# Exploring a minibinder's interface with a Marasmius oreades protein

The target is the bacteriophage T5 Orf172 DNA-binding domain-containing protein from Marasmius oreades, possibly just one domain of it.

Target sequence: MHNDLQDALQAKYDARKAQPASGSDKKGWIYVLEGEKFVKCGRTNKPERRIKEHRRRCKLDETQLREVYKVEIPWANRTESLLHIKLKMAGFHISKLECACMFGSGVVDLSADIQAMEGGVGHVERYICSRETVDEAIGKIKELIDEVRHE

Starting binder, 73 residues: MSLYEQMRAIVEEVKDKVENDPNLTFDYMYNKHDEIYEIYDQADKESKELAEKMEPLVRTFDFLFEDFKEKNL

The two are predicted to dock like this:
Amino acid sequence: MHNDLQDALQAKYDARKAQPASGSDKKGWIYVLEGEKFVKCGRTNKPERRIKEHRRRCKLDETQLREVYKVEIPWANRTESLLHIKLKMAGFHISKLECACMFGSGVVDLSADIQAMEGGVGHVERYICSRETVDEAIGKIKELIDEVRHE
Amino acid sequence: MSLYEQMRAIVEEVKDKVENDPNLTFDYMYNKHDEIYEIYDQADKESKELAEKMEPLVRTFDFLFEDFKEKNL
């Protein structure tokens, strides 16, 4: 019974990996941003602009939100979708709440306090809850990116 | 049309497709992602005020796209 979710995610990963990159897929970047109590991973065609956008949205400066990794990849859309599945298999929680007022909810479901903030429209963020796990998460995410981008 | 009106039209189209098109593809969604961010980049070059006005539309699109990926990966 346990691992049924892992088996399903592995099957989705294998199916997605078997698909070729679409005709509209193109070269892009995977990036990793570090906050005080969270990590964000995403895809962009313009990583320098993208971090400025995130800082503006979150009202954070360069010391509060830092780019700690990026890599250019030939099939950015395919790579991001594969990475998304790998992140889920690794247990990274994908939060649907907007960012700067939303702390460390990445590995737990929404609490009553966080639910009072629900109703945000925009995008899903990926976050980690504590400072001690942020460095560990960055290391794991870099390994997953490296694995996926060679597929 | 203005950059704002162009982006709003795309977001409304995507919202309708996500809600009503069971055959929606990753190709369509990634194409719309590129269109949205190209408009946003152009707006930011023109004025900070315009880019800030458009941020709610960009956030709405990001939500729709991430929700699509979550449901279809």

The target's site spans helices and loops, including a basic stretch from Arg49 to Arg57, a helix bearing Ser81, His84 and Ile85, and a segment from Ile114 to Glu125. Nothing here is assayed: all structures and effects on binding are model predictions.

Each trial mutates the binder and is compared with the current lead, initially the starting design.

## Trial 1

Problem: What is the predicted effect on binding of aspartate in place of Glu70?

Solution: None. Glu70, in helix 3, has no steady target contact, and the shorter aspartate only grazes the target's Lys88. The pose shifts, but the lead stays.

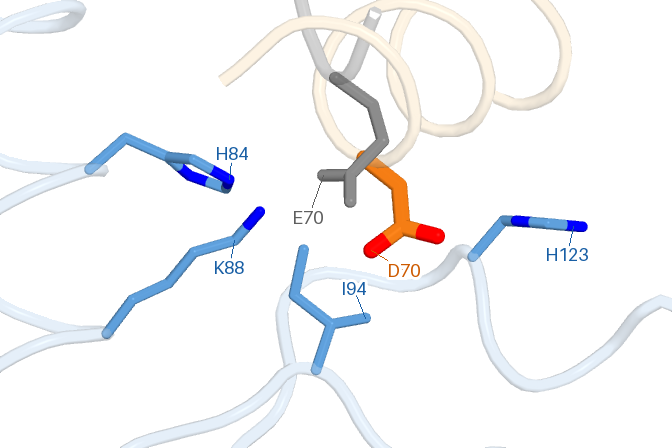
Aspartate (orange) in place of Glu70 (gray), near the target's His84 and Lys88 (blue). Only one of the repeated predictions is pictured each time, with dashes for its possible hydrogen bonds; the description keeps to bonds found in a majority of the models.

## Trial 2

Problem: What would you expect methionine in place of Asp34 to do to binding?

Solution: Probably weaken it, so it is dropped. Asp34, in helix 2, forms a salt bridge with the target's Lys26, which uncharged methionine cannot do. That may explain why the variant has no reliable pose.

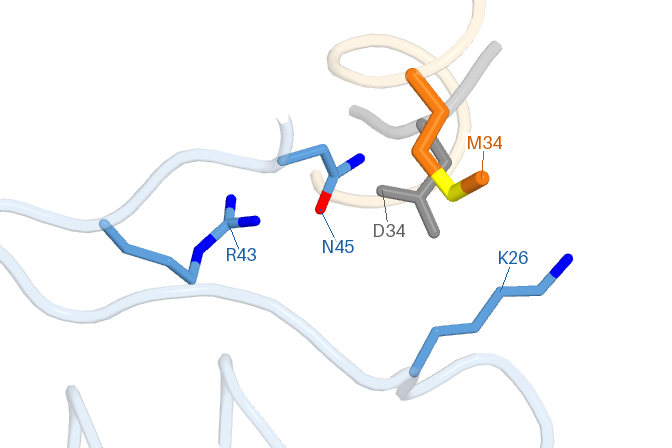
Methionine in place of Asp34, near the target's Lys26 and Arg43.

## Trial 3

Problem: Is predicted binding better or worse with glutamine in place of Arg59 and isoleucine in place of Asp62?

Solution: Worse, so the lead stands. In helix 3, Arg59 hydrogen-bonds to the backbone of the target's Arg57, while Asp62 pairs with the target's Arg50 and Arg57. The variant cannot be placed confidently. Losing the acid is a plausible cause, but neither mutation is isolated.

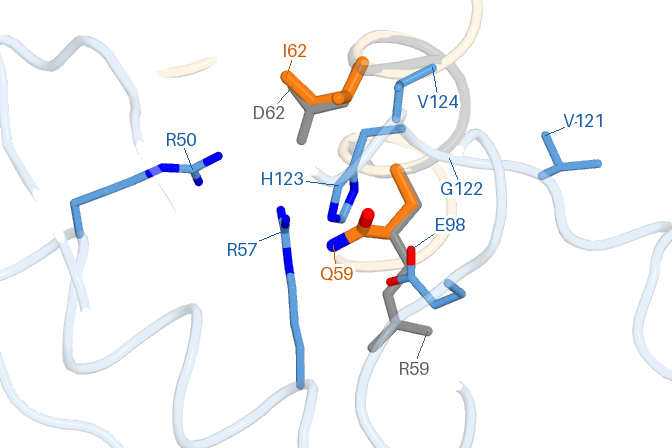
Glutamine and isoleucine in place of Arg59 and Asp62, overlaid on the earlier pose near the target's Arg50 and Arg57.

## Trial 4

Problem: Which way does isoleucine in place of Thr60 push predicted binding?

Solution: Upward, making this the current lead. Thr60, in helix 3, only brushes the target's Val121, whereas isoleucine nestles against its Ile114 and Met117. A larger, nonpolar side chain probably suits this greasy patch. The binder's Glu38 also gains a salt bridge to the target's Lys46.

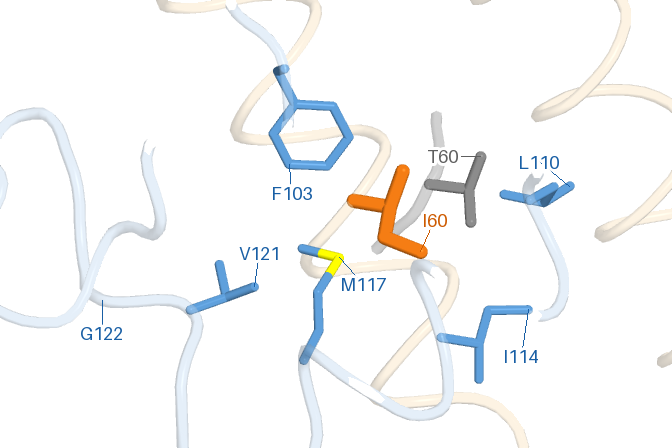
Isoleucine in place of Thr60, near the target's Ile114, Met117 and Val121.

## Trial 5

Problem: What is the predicted effect on binding of arginine in place of Tyr4 and isoleucine in place of Glu66?

Solution: None, and neither is kept. Position 4, in helix 1, only skims the target either way. Glu66, in helix 3, lies against the target's Val124 and like-charged Glu125. Isoleucine removes that charge and adds the target's Ile94, yet the pair yields no net gain.

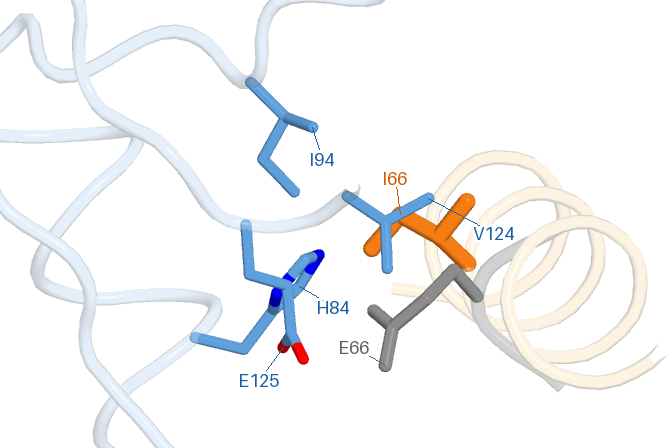
Isoleucine in place of Glu66, near the target's Ile94, Val124 and Glu125.

## Trial 6

Problem: What would you expect lysine in place of Phe63 and glutamine in place of Leu73 to do to binding?

Solution: Probably weaken it greatly; both are dropped. Phe63, in helix 3, lightly touches the target's Val124, and the terminal Leu73 rests on its Ser81, His84 and Ile85. With both made polar, no dependable pose emerges, and this trial cannot apportion blame.

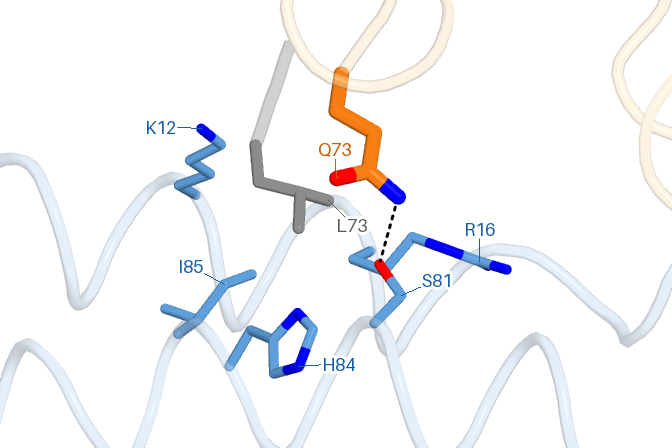
Glutamine in place of Leu73, near the target's Ser81, His84 and Ile85.

## Trial 7

Problem: Is predicted binding better or worse with phenylalanine in place of Glu66?

Solution: Far better, and this becomes the current lead. Phenylalanine keeps contact with the target's Val124 and Glu125, sheds the like charge and reaches its Ile94 and His84. The earlier isoleucine also removed the charge, so the broad ring's reach to His84 may matter, although that variant carried a second mutation.

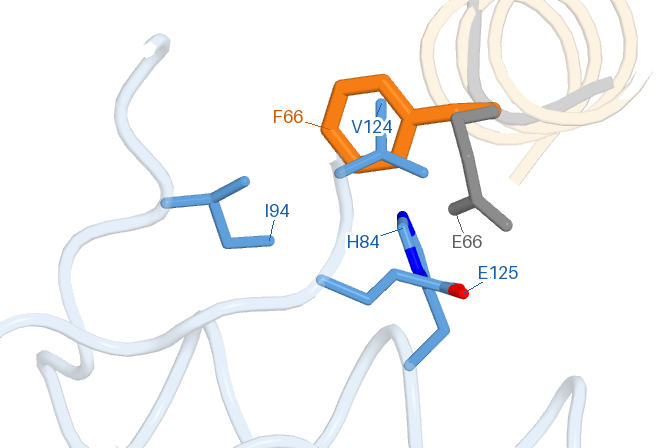
Phenylalanine in place of Glu66, near the target's His84, Ile94, Val124 and Glu125.

## Trial 8

Problem: Which way does tyrosine in place of Leu73 push predicted binding?

Solution: Sharply downward, so leucine stays. Tyrosine retains the backbone hydrogen bond to the target's Lys12 and contact with its Ser81, His84 and Ile85, but loses its Arg16. The binder's Phe66 also leaves the target's His84, suggesting that the bulkier ring disturbs the neighboring fit.

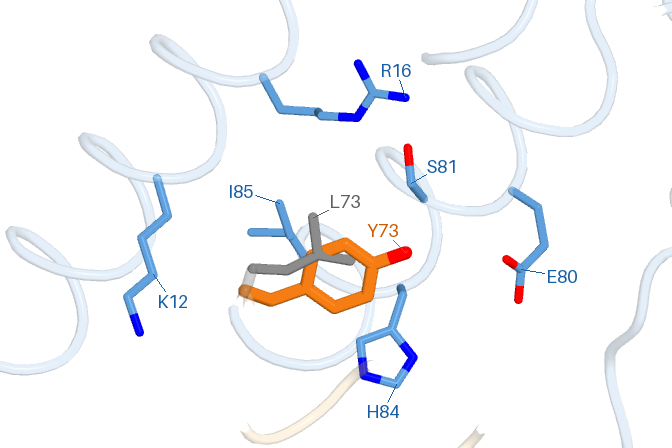
Tyrosine in place of Leu73, near the target's Arg16, His84 and Ile85.

## Trial 9

Problem: What is the predicted effect on binding of serine in place of Val18 and leucine in place of Tyr37?

Solution: Improvement, and both join the current lead. Position 18, in helix 1, makes no lasting target contact either way. In helix 2, leucine keeps tyrosine's packing against the target's Arg50 but loses a hydrogen bond to its Arg57. Nearby binder acids rearrange: Glu38 gains the target's Arg49, while Asp44 trades it for the target's Lys52. That may help, but neither mutation can be credited alone.

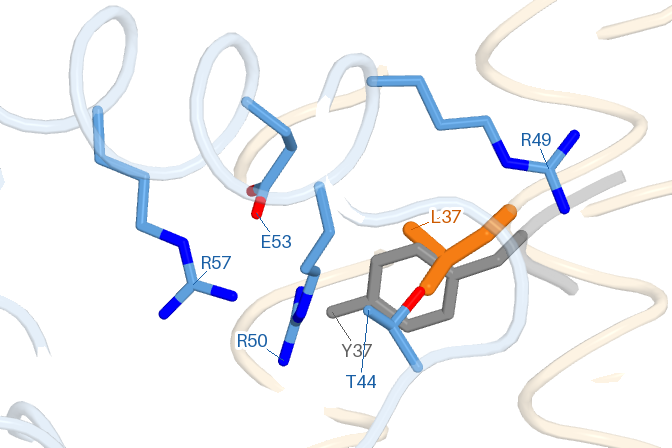
Leucine in place of Tyr37, near the target's Arg49, Arg50 and Arg57.

## Trial 10

Problem: What would you expect methionine in place of Phe63 and aspartate in place of Leu73 to do to binding?

Solution: Probably weaken it; neither is kept. Methionine keeps the target's Val121 but exchanges its Met117 for Lys96. Aspartate forms a salt bridge with the target's Arg16 but gives up its Ser81 and His84. The new charge pair apparently cannot offset the combined changes.

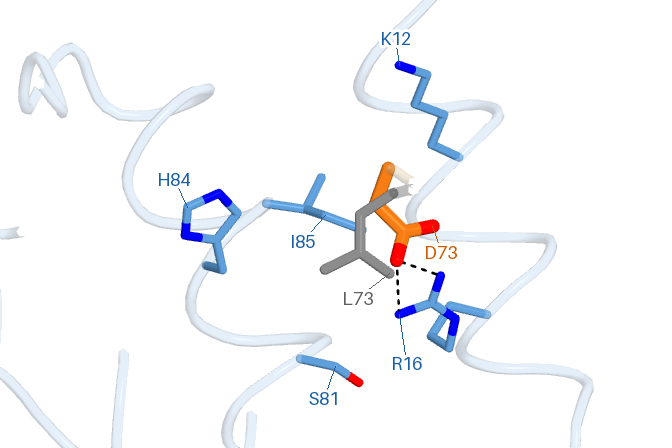
Aspartate in place of Leu73, near the target's Arg16, Ser81 and His84.

## Trial 11

Problem: Is predicted binding better or worse with isoleucine in place of Val58?

Solution: Most likely neither, so valine stays. Both residues lean on the target's Glu53 from helix 3, and the extra carbon finds no new partner.

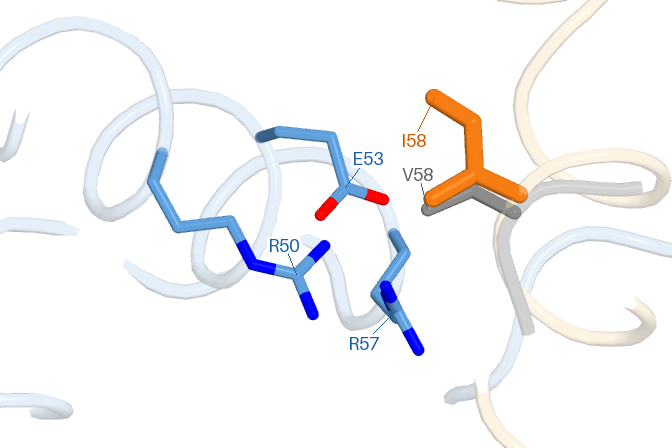
Isoleucine in place of Val58, near the target's Glu53.

## Trial 12

Problem: Which way does alanine in place of Phe63 push predicted binding?

Solution: Nowhere much, and the lead stands. Alanine still touches the target's Val121 but loses its Met117, which the binder's Ile60 picks up. The ring seems dispensable, perhaps because neighbors compensate.

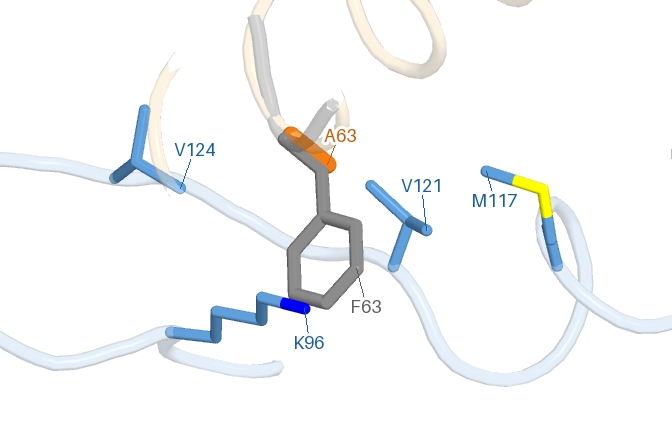
Alanine in place of Phe63, near the target's Met117 and Val121.

## Trial 13

Problem: What is the predicted effect on binding of phenylalanine in place of Leu73?

Solution: Decline, so it is dropped. The ring meets the target's His84 and Ile85 but misses its Arg16 and Ser81. Being hydrophobic is apparently not enough here, and leucine's branched shape probably fits better.

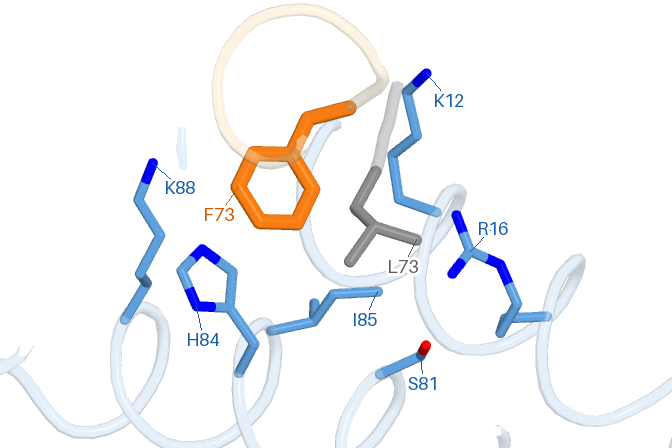
Phenylalanine in place of Leu73, near the target's Arg16, Ser81, His84 and Ile85.

## Trial 14

Problem: What would you expect glycine in place of Lys15 and glutamine in place of Glu55 to do to binding?

Solution: Probably nothing; the lead stays. Glycine, in helix 1, forfeits a salt bridge to the target's Asp113 and contact with its Ile114 and Met117. Glutamine, in helix 3, loses a salt bridge to the target's Arg57 but turns a like-charge encounter with its Glu53 into a hydrogen bond. Gains and losses may cancel.

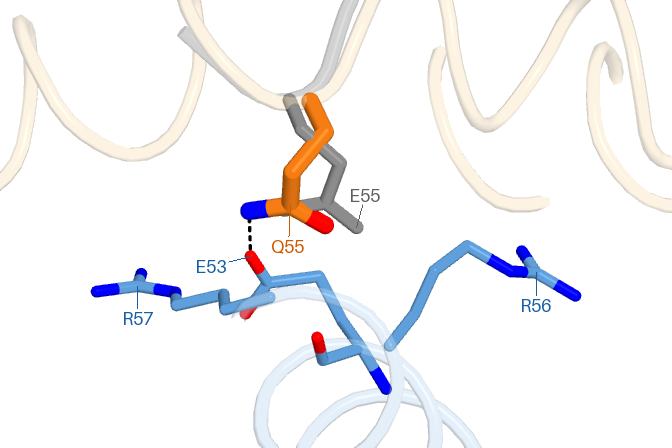
Glutamine in place of Glu55, near the target's Glu53 and Arg57.

## Trial 15

Problem: Is predicted binding better or worse with leucine in place of Ile60?

Solution: Most likely neither, so isoleucine stays. Leucine lies against the target's Met117 instead of its Ile114 and Glu118. This patch seems to accept either nonpolar shape.

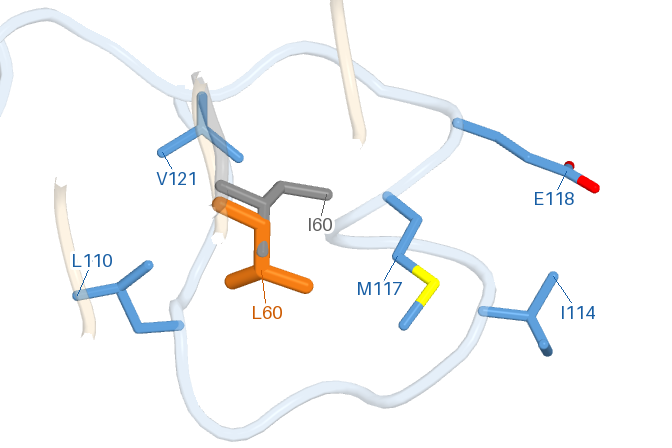
Leucine in place of Ile60, near the target's Ile114, Met117 and Glu118.

## Trial 16

Problem: Which way does glutamine in place of Leu73, on its own, push predicted binding?

Solution: Steeply downward, and it is discarded. The backbone hydrogen bond to the target's Lys12 survives, but packing against its Arg16, Ser81, His84 and Ile85 vanishes. This mutation alone could therefore account for the drop in trial 6, though that involved an earlier lead.

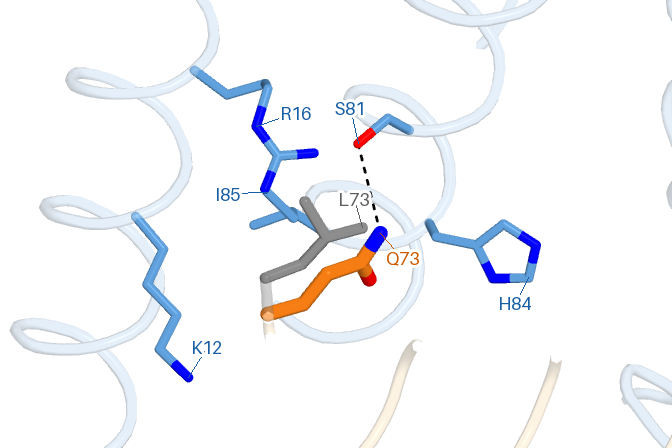
Glutamine in place of Leu73, near the target's Lys12, Arg16, His84 and Ile85.

## Trial 17

Problem: What is the predicted effect on binding of aspartate in place of Arg59?

Solution: None, so arginine stays. It lies along the target's Arg57 and Met102. Aspartate gains a salt bridge to Arg57 but loses Met102 and approaches the target's acidic Glu53, plausibly an even trade. This tolerance hints that losing Asp62 was the trouble in trial 3.

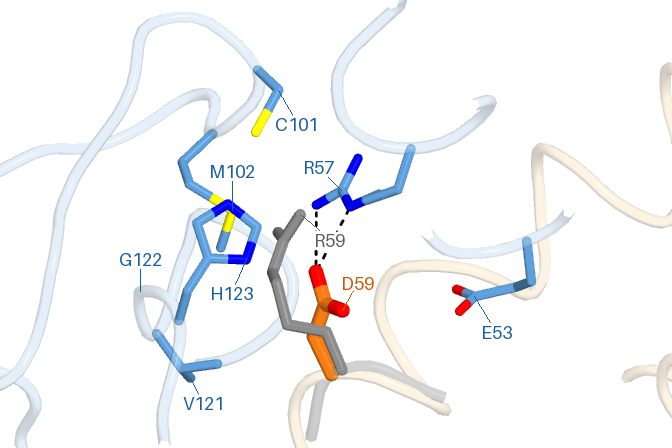
Aspartate in place of Arg59, near the target's Glu53, Arg57 and Met102.

## Trial 18

Problem: What would you expect asparagine in place of Glu70 to do to binding?

Solution: Probably nothing, and the lead stands. Glu70 now hydrogen-bonds to the target's His84 and pairs with its Lys88. Asparagine keeps only the hydrogen bond, suggesting the salt bridge adds little.

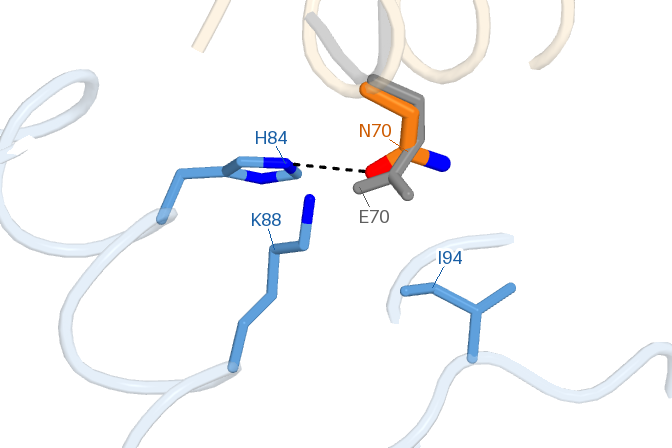
Asparagine in place of Glu70, near the target's His84 and Lys88.

## What the target wants

The best design comes from trial 9 and carries Ser18, Leu37, Ile60 and Phe66. It has a confidently modelled interface and is predicted to bind far better than the start.

Final sequence: MSLYEQMRAIVEEVKDKSENDPNLTFDYMYNKHDEILEIYDQADKESKELAEKMEPLVRIFDFLFFDFKEKNL

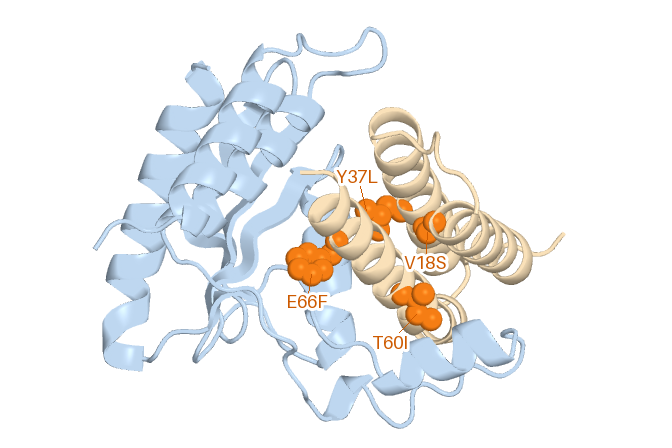
The whole final complex, with the target pale blue, the binder pale orange and the changed side chains as orange spheres.

The predictions favor three nonpolar anchors on the binder. Position 60 suits isoleucine or leucine, facing the target's Ile114 and Met117 patch. Position 66 suits phenylalanine, spanning the target's His84, Ile94 and Val124. Position 73 suits leucine, seated among the target's Arg16, Ser81, His84 and Ile85.

They also favor acids facing the target's basic residues: Asp34 toward its Lys26 and Arg43 and, less certainly, Asp62 toward its Arg50 and Arg57. Ser18 and Leu37 are supported only as a pair, while binder positions 58, 59, 63 and 70 tolerate the single mutations tried.

The predictions argue against a small polar residue at binder position 60, an acid at 66, stripping the charge from Asp34, and putting an aromatic or polar side chain in place of Leu73.